The starting design is an antibody Fv modelled against a fungal-type protein kinase domain-containing protein from Hypholoma sublateritium. It sits across a target helix and the loops on either side.

Target sequence, possibly a single domain of the protein: MVQLIGYRFNGPNLCRLAKGMVGQDCTVLLAALGLILEEFEERPDGFRIEAIPPPDNDPLAEDVNIIFVIWASSRREPIPFKKVRRLPRMQEAKDFLRDKGFPEIDQWRLIRTYLD

Starting design: VH: EVQLQESGPSLVKPSQTLSLTCSVTGDKVTSDVWSWIRKFPGNKLEYMGYILQNGHTHYHPSLKSRISITRDTSKNQYYLQLNSVTTEDTATYYCASINYPVWGAGTTVTVSS VL: DIVLTQSPATLSVTPGDSVSLSCRASQSVSWILHWYQQKSHESPRLLIKYATKLDSGIPSRFSGSGSGTDFTLSINSVETEDFGMYFCQQVYRSAYTFGGGTKLEIK

The predicted pose of the binder on its target:
Amino acid sequence: MVQLIGYRFNGPNLCRLAKGMVGQDCTVLLAALGLILEEFEERPDGFRIEAIPPPDNDPLAEDVNIIFVIWASSRREPIPFKKVRRLPRMQEAKDFLRDKGFPEIDQWRLIRTYLD
Amino acid sequence: EVQLQESGPSLVKPSQTLSLTCSVTGDKVTSDVWSWIRKFPGNKLEYMGYILQNGHTHYHPSLKSRISITRDTSKNQYYLQLNSVTTEDTATYYCASINYPVWGAGTTVTVSS
Amino acid sequence: DIVLTQSPATLSVTPGDSVSLSCRASQSVSWILHWYQQKSHESPRLLIKYATKLDSGIPSRFSGSGSGTDFTLSINSVETEDFGMYFCQQVYRSAYTFGGGTKLEIK
């Protein structure tokens, strides 16, 4: 079990991320996911993504979701978001995402999820 | 209702180019991501590649040197070209949308002398 | 490339039996896995998307479970129209690989 903290991308934002990463317009979520996963394979800057389930309580939630990972831990105990926001990695992640077409990233909220 | 129909030759000689057409009805060929998939004798399926809404393509790495997927917006069609075929390319070829998905009925192509 | 291994290769059953078909991935595909049925001389038909979501119009006797590397398609009370081939497909990584298939046949 791995605790992940980062930013969720789904729907139009997933397609926008794909465009920022590879320069290709795509409105089909599965194609966008495939392109993004290839771009995040073996990155030298260490940034990574993980596919994650849609939110449990939303029957209209997009089926395809990823987390852009800022923090990962094998421990179950939830780390406070305040501690994650202090990491140098947090600013590096924001700078990266602004460069990929998300100038509004400072307004985004962190999410926590657990993967088996 | 989106429908896909493959057309092309049923027999191709080794070393030649296999060319197939997919005719799309019920949607515009520019409105989705369209793919080619094939089923070999022995019931193995292979995802060959696709063409994006902006016309860019992605291909299975094993086919990249000899495959081309293109489209014609005026005819509402997209195409498969597979160069330098061998008997190992004998298969049933399907066009398919990624989004729905919807598959065509398939067309069987035999590569033989 | 991600390899999907389906088992068993052939499953012989009597109508009314309940069965489970396995699909195992060589590395995690999270939950981004689809199940298809293909009958002789027909195109593949989508049954289950995203490991567990029943596609529109598919009978409720079909269900899917699993995530990561281990996935299962279950059929409660097999009907005569259910005989044919079943494929899993991962759409998590490019090359969108298919499993080798399971043939469901009448005993």

Binder residues carry H: for the heavy chain or L: for the light chain, and target residues have no prefix. Numbering runs sequentially along each chain.

The heavy chain covers the target's loop from Q24 to V28. The light chain meets the helix at L30 and L37, lays L:W31 along the stretch from A51 to P54, and reaches the acidic D63. Every structure and outcome here is a computed prediction, plausible but not measured.

## Step 1: L:Y96E

L:Y96, in CDR-L3, hydrogen bonds to the backbone of L30. With glutamate in its place, the design ranks far worse than the start and cannot be placed reliably on the target. A likely reason is that glutamate loses the ring's bulk and the hydroxyl donor while bringing charge close to a nonpolar surface.

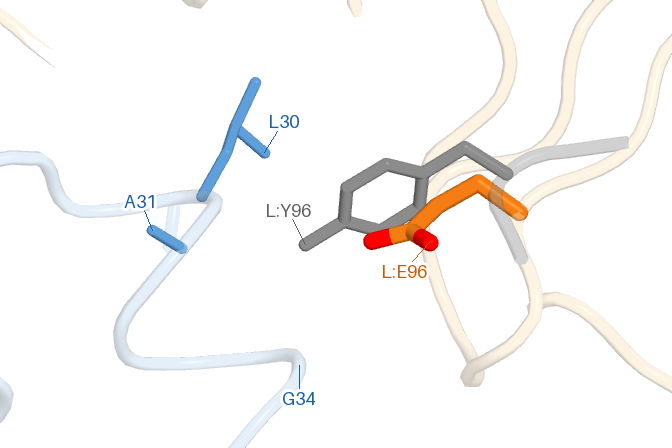
L:Y96E laid onto the earlier pose near L30, A31 and G34, with the old side chain gray, the new one orange and target residues blue. These views use one predicted model apiece and draw its polar contacts as dashes; the description keeps to bonds found in a majority of the models.

## Step 2: L:Y50E

In CDR-L2, L:Y50 rests against L30, D63 and V64. The glutamate variant is expected to be a much weaker binder, and its position on the target is uncertain. An acid here probably repels D63 and covers the nonpolar residues poorly.

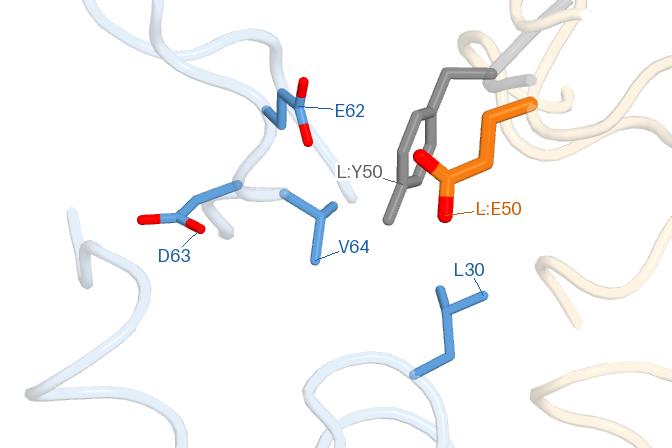
L:Y50E with target residues L30, E62, D63 and V64.

## Step 3: L:S94G + L:Y96S

This step shrinks both L:S94, which grazes E38, and L:Y96, the partner of the L30 backbone. The pair ranks far worse, with no dependable binding geometry. Losing the tyrosine would fit step 1, but the glycine could also loosen the loop.

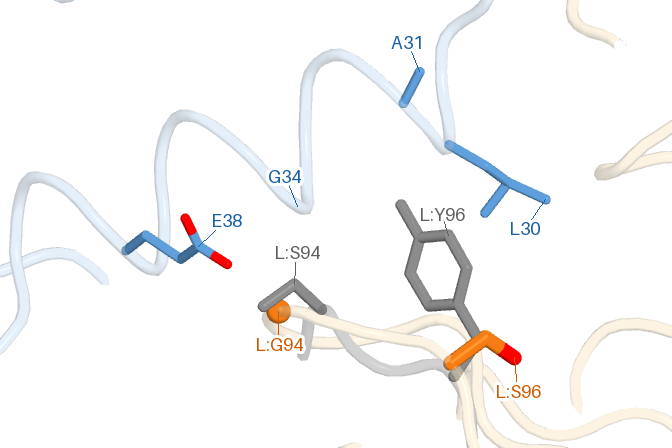
L:S94G + L:Y96S laid onto the earlier pose, near L30, A31, G34 and E38.

## Step 4: L:Y92K + L:R93M

L:Y92 lies against L37 and A51, while L:R93 only brushes L37. Changing them to lysine and methionine is expected to give a much weaker binder, and no clear arrangement emerges. Trading an aromatic ring for a charge on a nonpolar patch may be the cost, though neither change is tested alone.

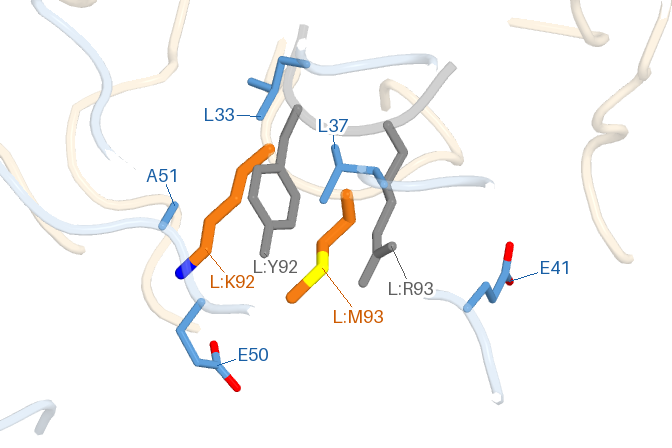
L:Y92K + L:R93M with L33, L37, E41, E50 and A51.

## Step 5: L:I32F

L:I32, in CDR-L1, only just reaches L30 and L33. Phenylalanine ranks better, and this variant replaces the start as the current lead.

The ring settles against L30, L33 and V64, apparently filling hydrophobic space that isoleucine leaves open. Its neighbours adjust: H:I98 moves from V28 to L30 and L:Y92 gains L33, while H:L52 loses Q24 and L:W31 loses P54.

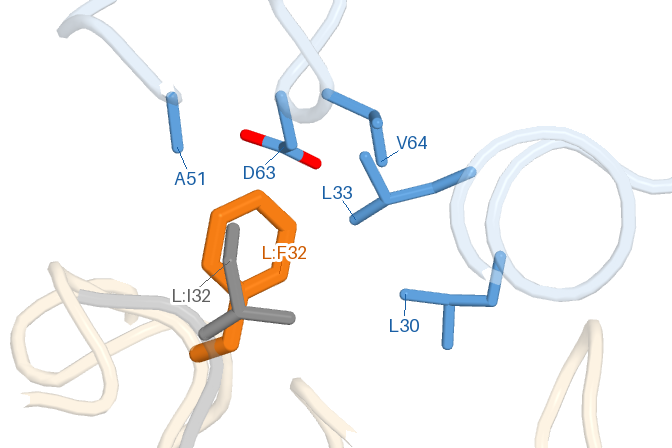
L:I32F among L30, L33, A51, D63 and V64.

## Step 6: L:Y50N

In the current lead, L:Y50 contacts D63 and V64. Asparagine here ranks worse. It makes a hydrogen bond to D63, but that seems too little to replace the broad surface of the tyrosine ring.

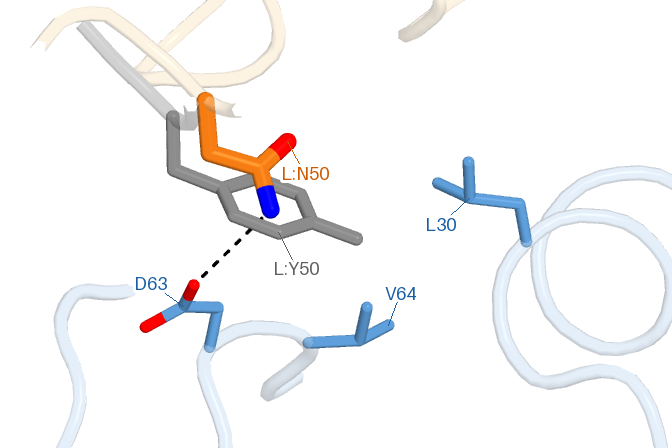
L:Y50N beside L30, D63 and V64.

## Step 7: H:S31G

H:S31, in CDR-H1, makes glancing contact with T27. The glycine variant ranks about the same and is not carried forward. It has no lasting contact with the target, which suggests the serine contributes little.

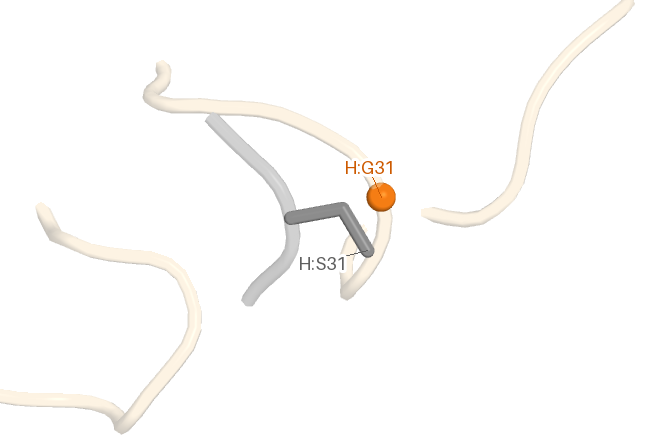
H:S31G, with no target residue near enough to draw.

## Step 8: H:V33F

Nearby, H:V33 sits against V28. Enlarging it to phenylalanine is expected to make a far weaker binder, and the complex no longer has a trustworthy pose. Unlike the space around L:I32, this spot probably has no room for a ring.

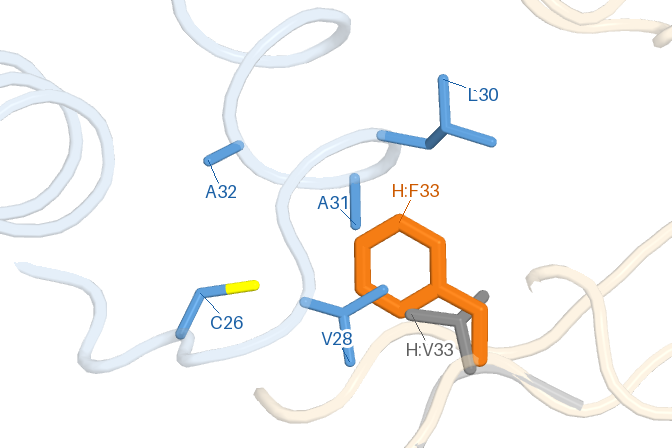
H:V33F laid onto the earlier pose, with C26, V28, L30, A31 and A32.

## Step 9: L:K53H

L:K53, in CDR-L2, lies alongside D63 and forms a salt bridge with it. Histidine ranks far worse and leaves the binder's placement in doubt. Being shorter and mostly uncharged at neutral pH, it presumably cannot maintain the charge pair.

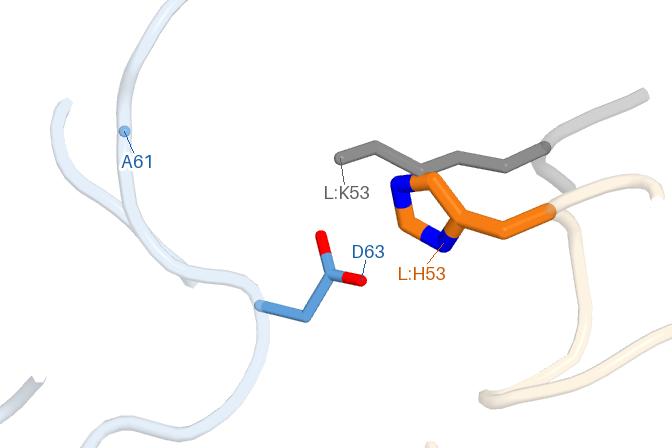
L:K53H near A61 and D63.

## Step 10: H:V33T

H:V33, the partner of V28, now becomes threonine, which has a similar shape but a hydroxyl in place of a methyl. The design ranks worse.

Threonine only skims V28 and A31. Elsewhere, L:W31 regains P54 and L:Y92 loses L33. Together with step 8, this suggests that the position needs a side chain that is both compact and nonpolar.

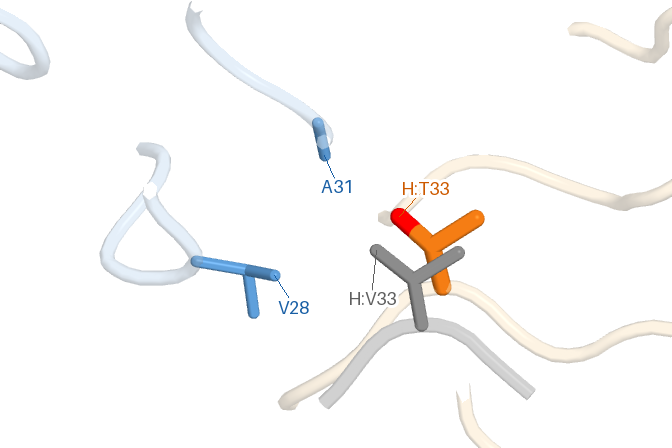
H:V33T next to V28 and A31.

## Step 11: H:N54D

H:N54, in CDR-H2, lightly touches Q24. The aspartate variant is expected to be a stronger binder and becomes the current lead, keeping L:I32F.

H:D54 rests against D25 and hydrogen bonds to its backbone. H:L52 recovers its contact with Q24 and H:H58 gains a hydrogen bond to that residue, though H:Q53 loses its bond to the T27 backbone. Aspartate is a good acceptor for a backbone NH, which may outweigh the repulsion between neighbouring acids.

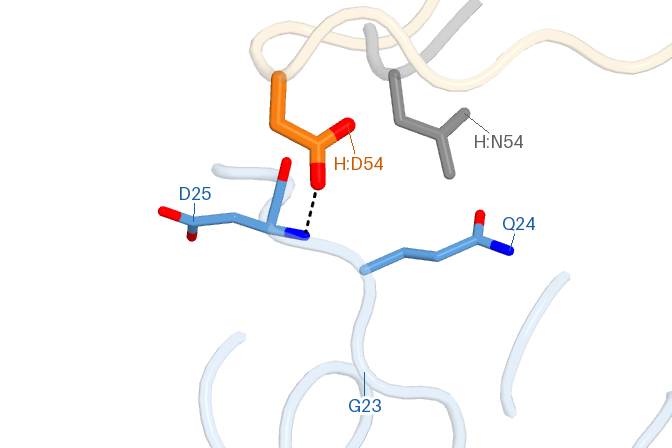
H:N54D with G23, Q24 and D25.

## Step 12: H:H56S

In the same binder loop, H:H56 leans on Q24. Serine ranks worse than the current lead. It scarcely reaches Q24, and although H:Q53 picks up contact with T27, the surface lost with the histidine ring probably matters more.

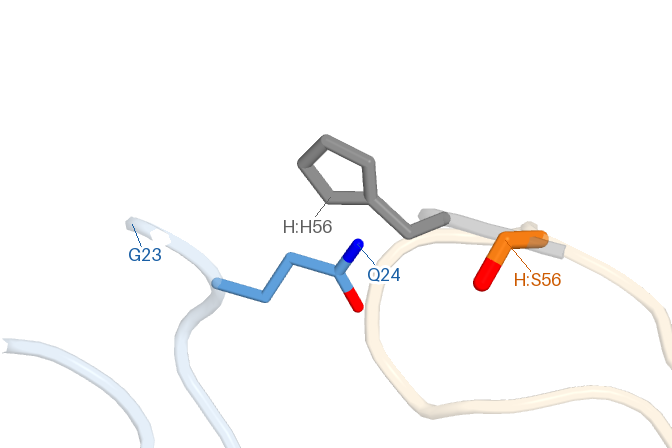
H:H56S beside G23 and Q24.

## Step 13: L:S94R + L:A95S

Neither L:S94 nor L:A95 has a consistent target contact in the current lead. With arginine and serine in these CDR-L3 positions, the design ranks better, and both changes are carried forward.

L:R94 stretches along the helix over G34, L35 and E38, forming a salt bridge with E38. L:S95 still has no steady partner. The H:H58 bond to Q24 disappears, as does a salt bridge between L:R93 and E41. The contacts point to arginine's reach and charge, but its effect cannot be separated from the serine's.

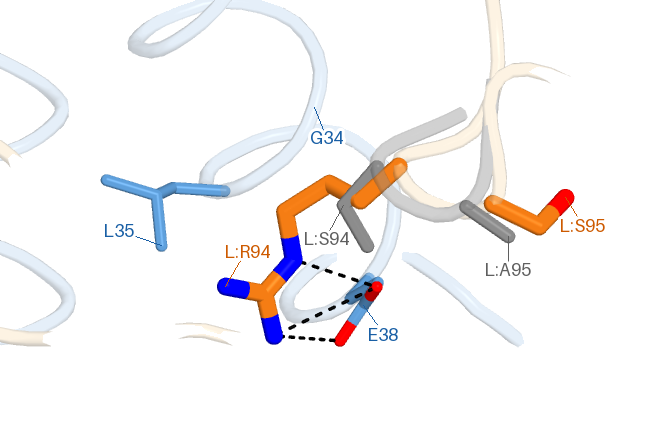
L:S94R + L:A95S with G34, L35 and E38.

## Step 14: H:N99K

H:N99, in CDR-H3, lies against V28. Switching to lysine leaves the ranking essentially unchanged, so the current lead keeps asparagine. Lysine also contacts V28, perhaps offering a comparable surface through its carbon chain.

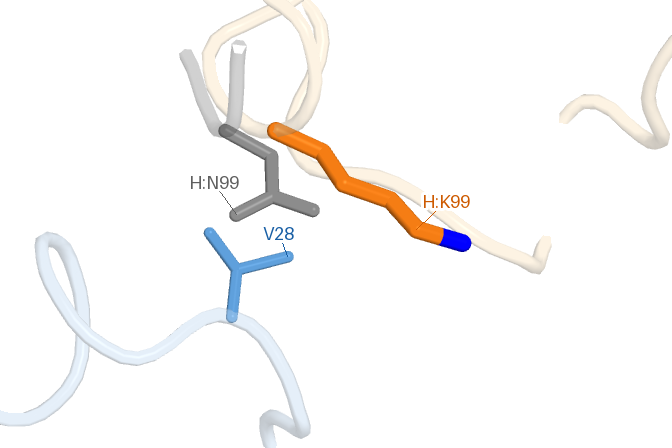
H:N99K next to V28.

## Step 15: H:Q53T

H:Q53, in CDR-H2, contacts C26 and hydrogen bonds to T27. Threonine is expected to give a weaker binder. It bonds to the D25 backbone instead, which suggests that it is too short to keep glutamine's contacts and that the new bond does not make up for them.

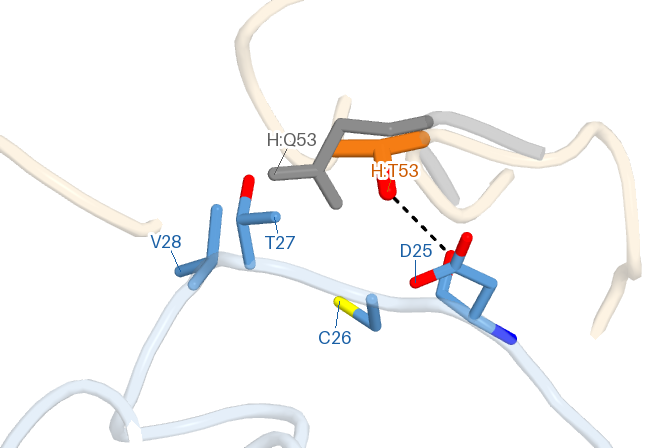
H:Q53T with D25, C26, T27 and V28.

## Step 16: H:N99P + L:Y50W

This step puts proline at H:N99, which touches V28, and tryptophan at L:Y50, which touches D63. The combination ranks far worse.

H:P99 contacts L30, and H:I98 loses its hold there. L:W50 covers L30, D63 and V64 and hydrogen bonds to D63. These contacts do not explain so large a drop. Proline might strain CDR-H3, or tryptophan might crowd its site, but neither can be singled out.

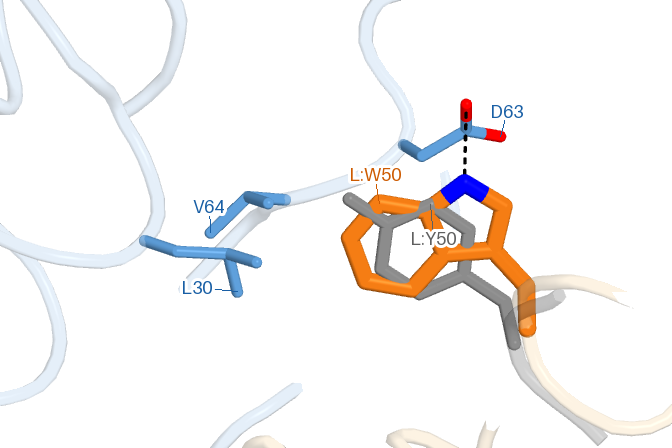
L:Y50W with L30, D63 and V64.

## The resulting design

The best design is the lead from step 13, carrying H:N54D + L:I32F + L:S94R + L:A95S. It ranks far better than the start, and its interface is predicted with confidence.

Final design: VH: EVQLQESGPSLVKPSQTLSLTCSVTGDKVTSDVWSWIRKFPGNKLEYMGYILQDGHTHYHPSLKSRISITRDTSKNQYYLQLNSVTTEDTATYYCASINYPVWGAGTTVTVSS VL: DIVLTQSPATLSVTPGDSVSLSCRASQSVSWFLHWYQQKSHESPRLLIKYATKLDSGIPSRFSGSGSGTDFTLSINSVETEDFGMYFCQQVYRRSYTFGGGTKLEIK

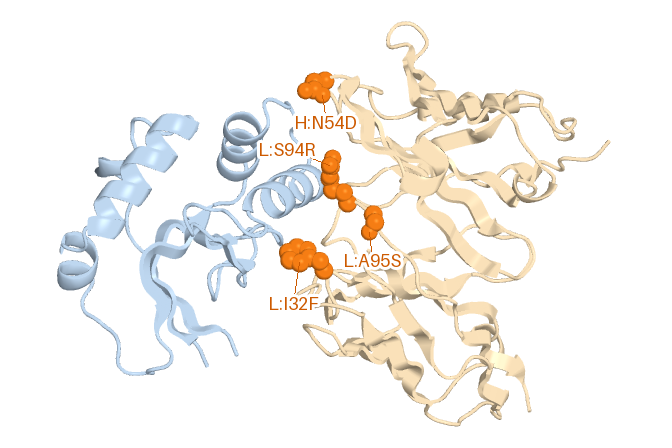
The whole final complex, with the target pale blue, the binder pale orange and the side chains that differ from the start as orange spheres.

## What this target wants

The predictions favor a well-filled hydrophobic centre around L30. L:F32 supplies an aromatic ring against L30, L33, A51 and V64, supported by L:V91 and H:I98. Alongside, L:W31 covers A51 to P53, L:Y92 meets L37, and a compact nonpolar side chain at H:V33 suits V28.

Around that centre, they favor long, positively charged side chains facing the target's acids: L:K53 at D63 and, on the evidence of a paired change, L:R94 at E38. The loop from Q24 to T27 is best served by a hydrogen bond acceptor at H:D54, glutamine's reach at H:Q53 and a ring at H:H56. There is some latitude at H:S31, which tolerates glycine, and at H:N99, which tolerates lysine.

The predictions also favor keeping the tyrosines L:Y50 and L:Y96, even though the latter is not among the final design's main contacts. They argue against glutamate at either position, bulk or polarity at H:V33, loss of the charge at L:K53, and shorter side chains at H:Q53 or H:H56. A new hydrogen bond is no guarantee of progress: L:Y50N and H:Q53T each gain one while giving up other contacts, and both rank worse.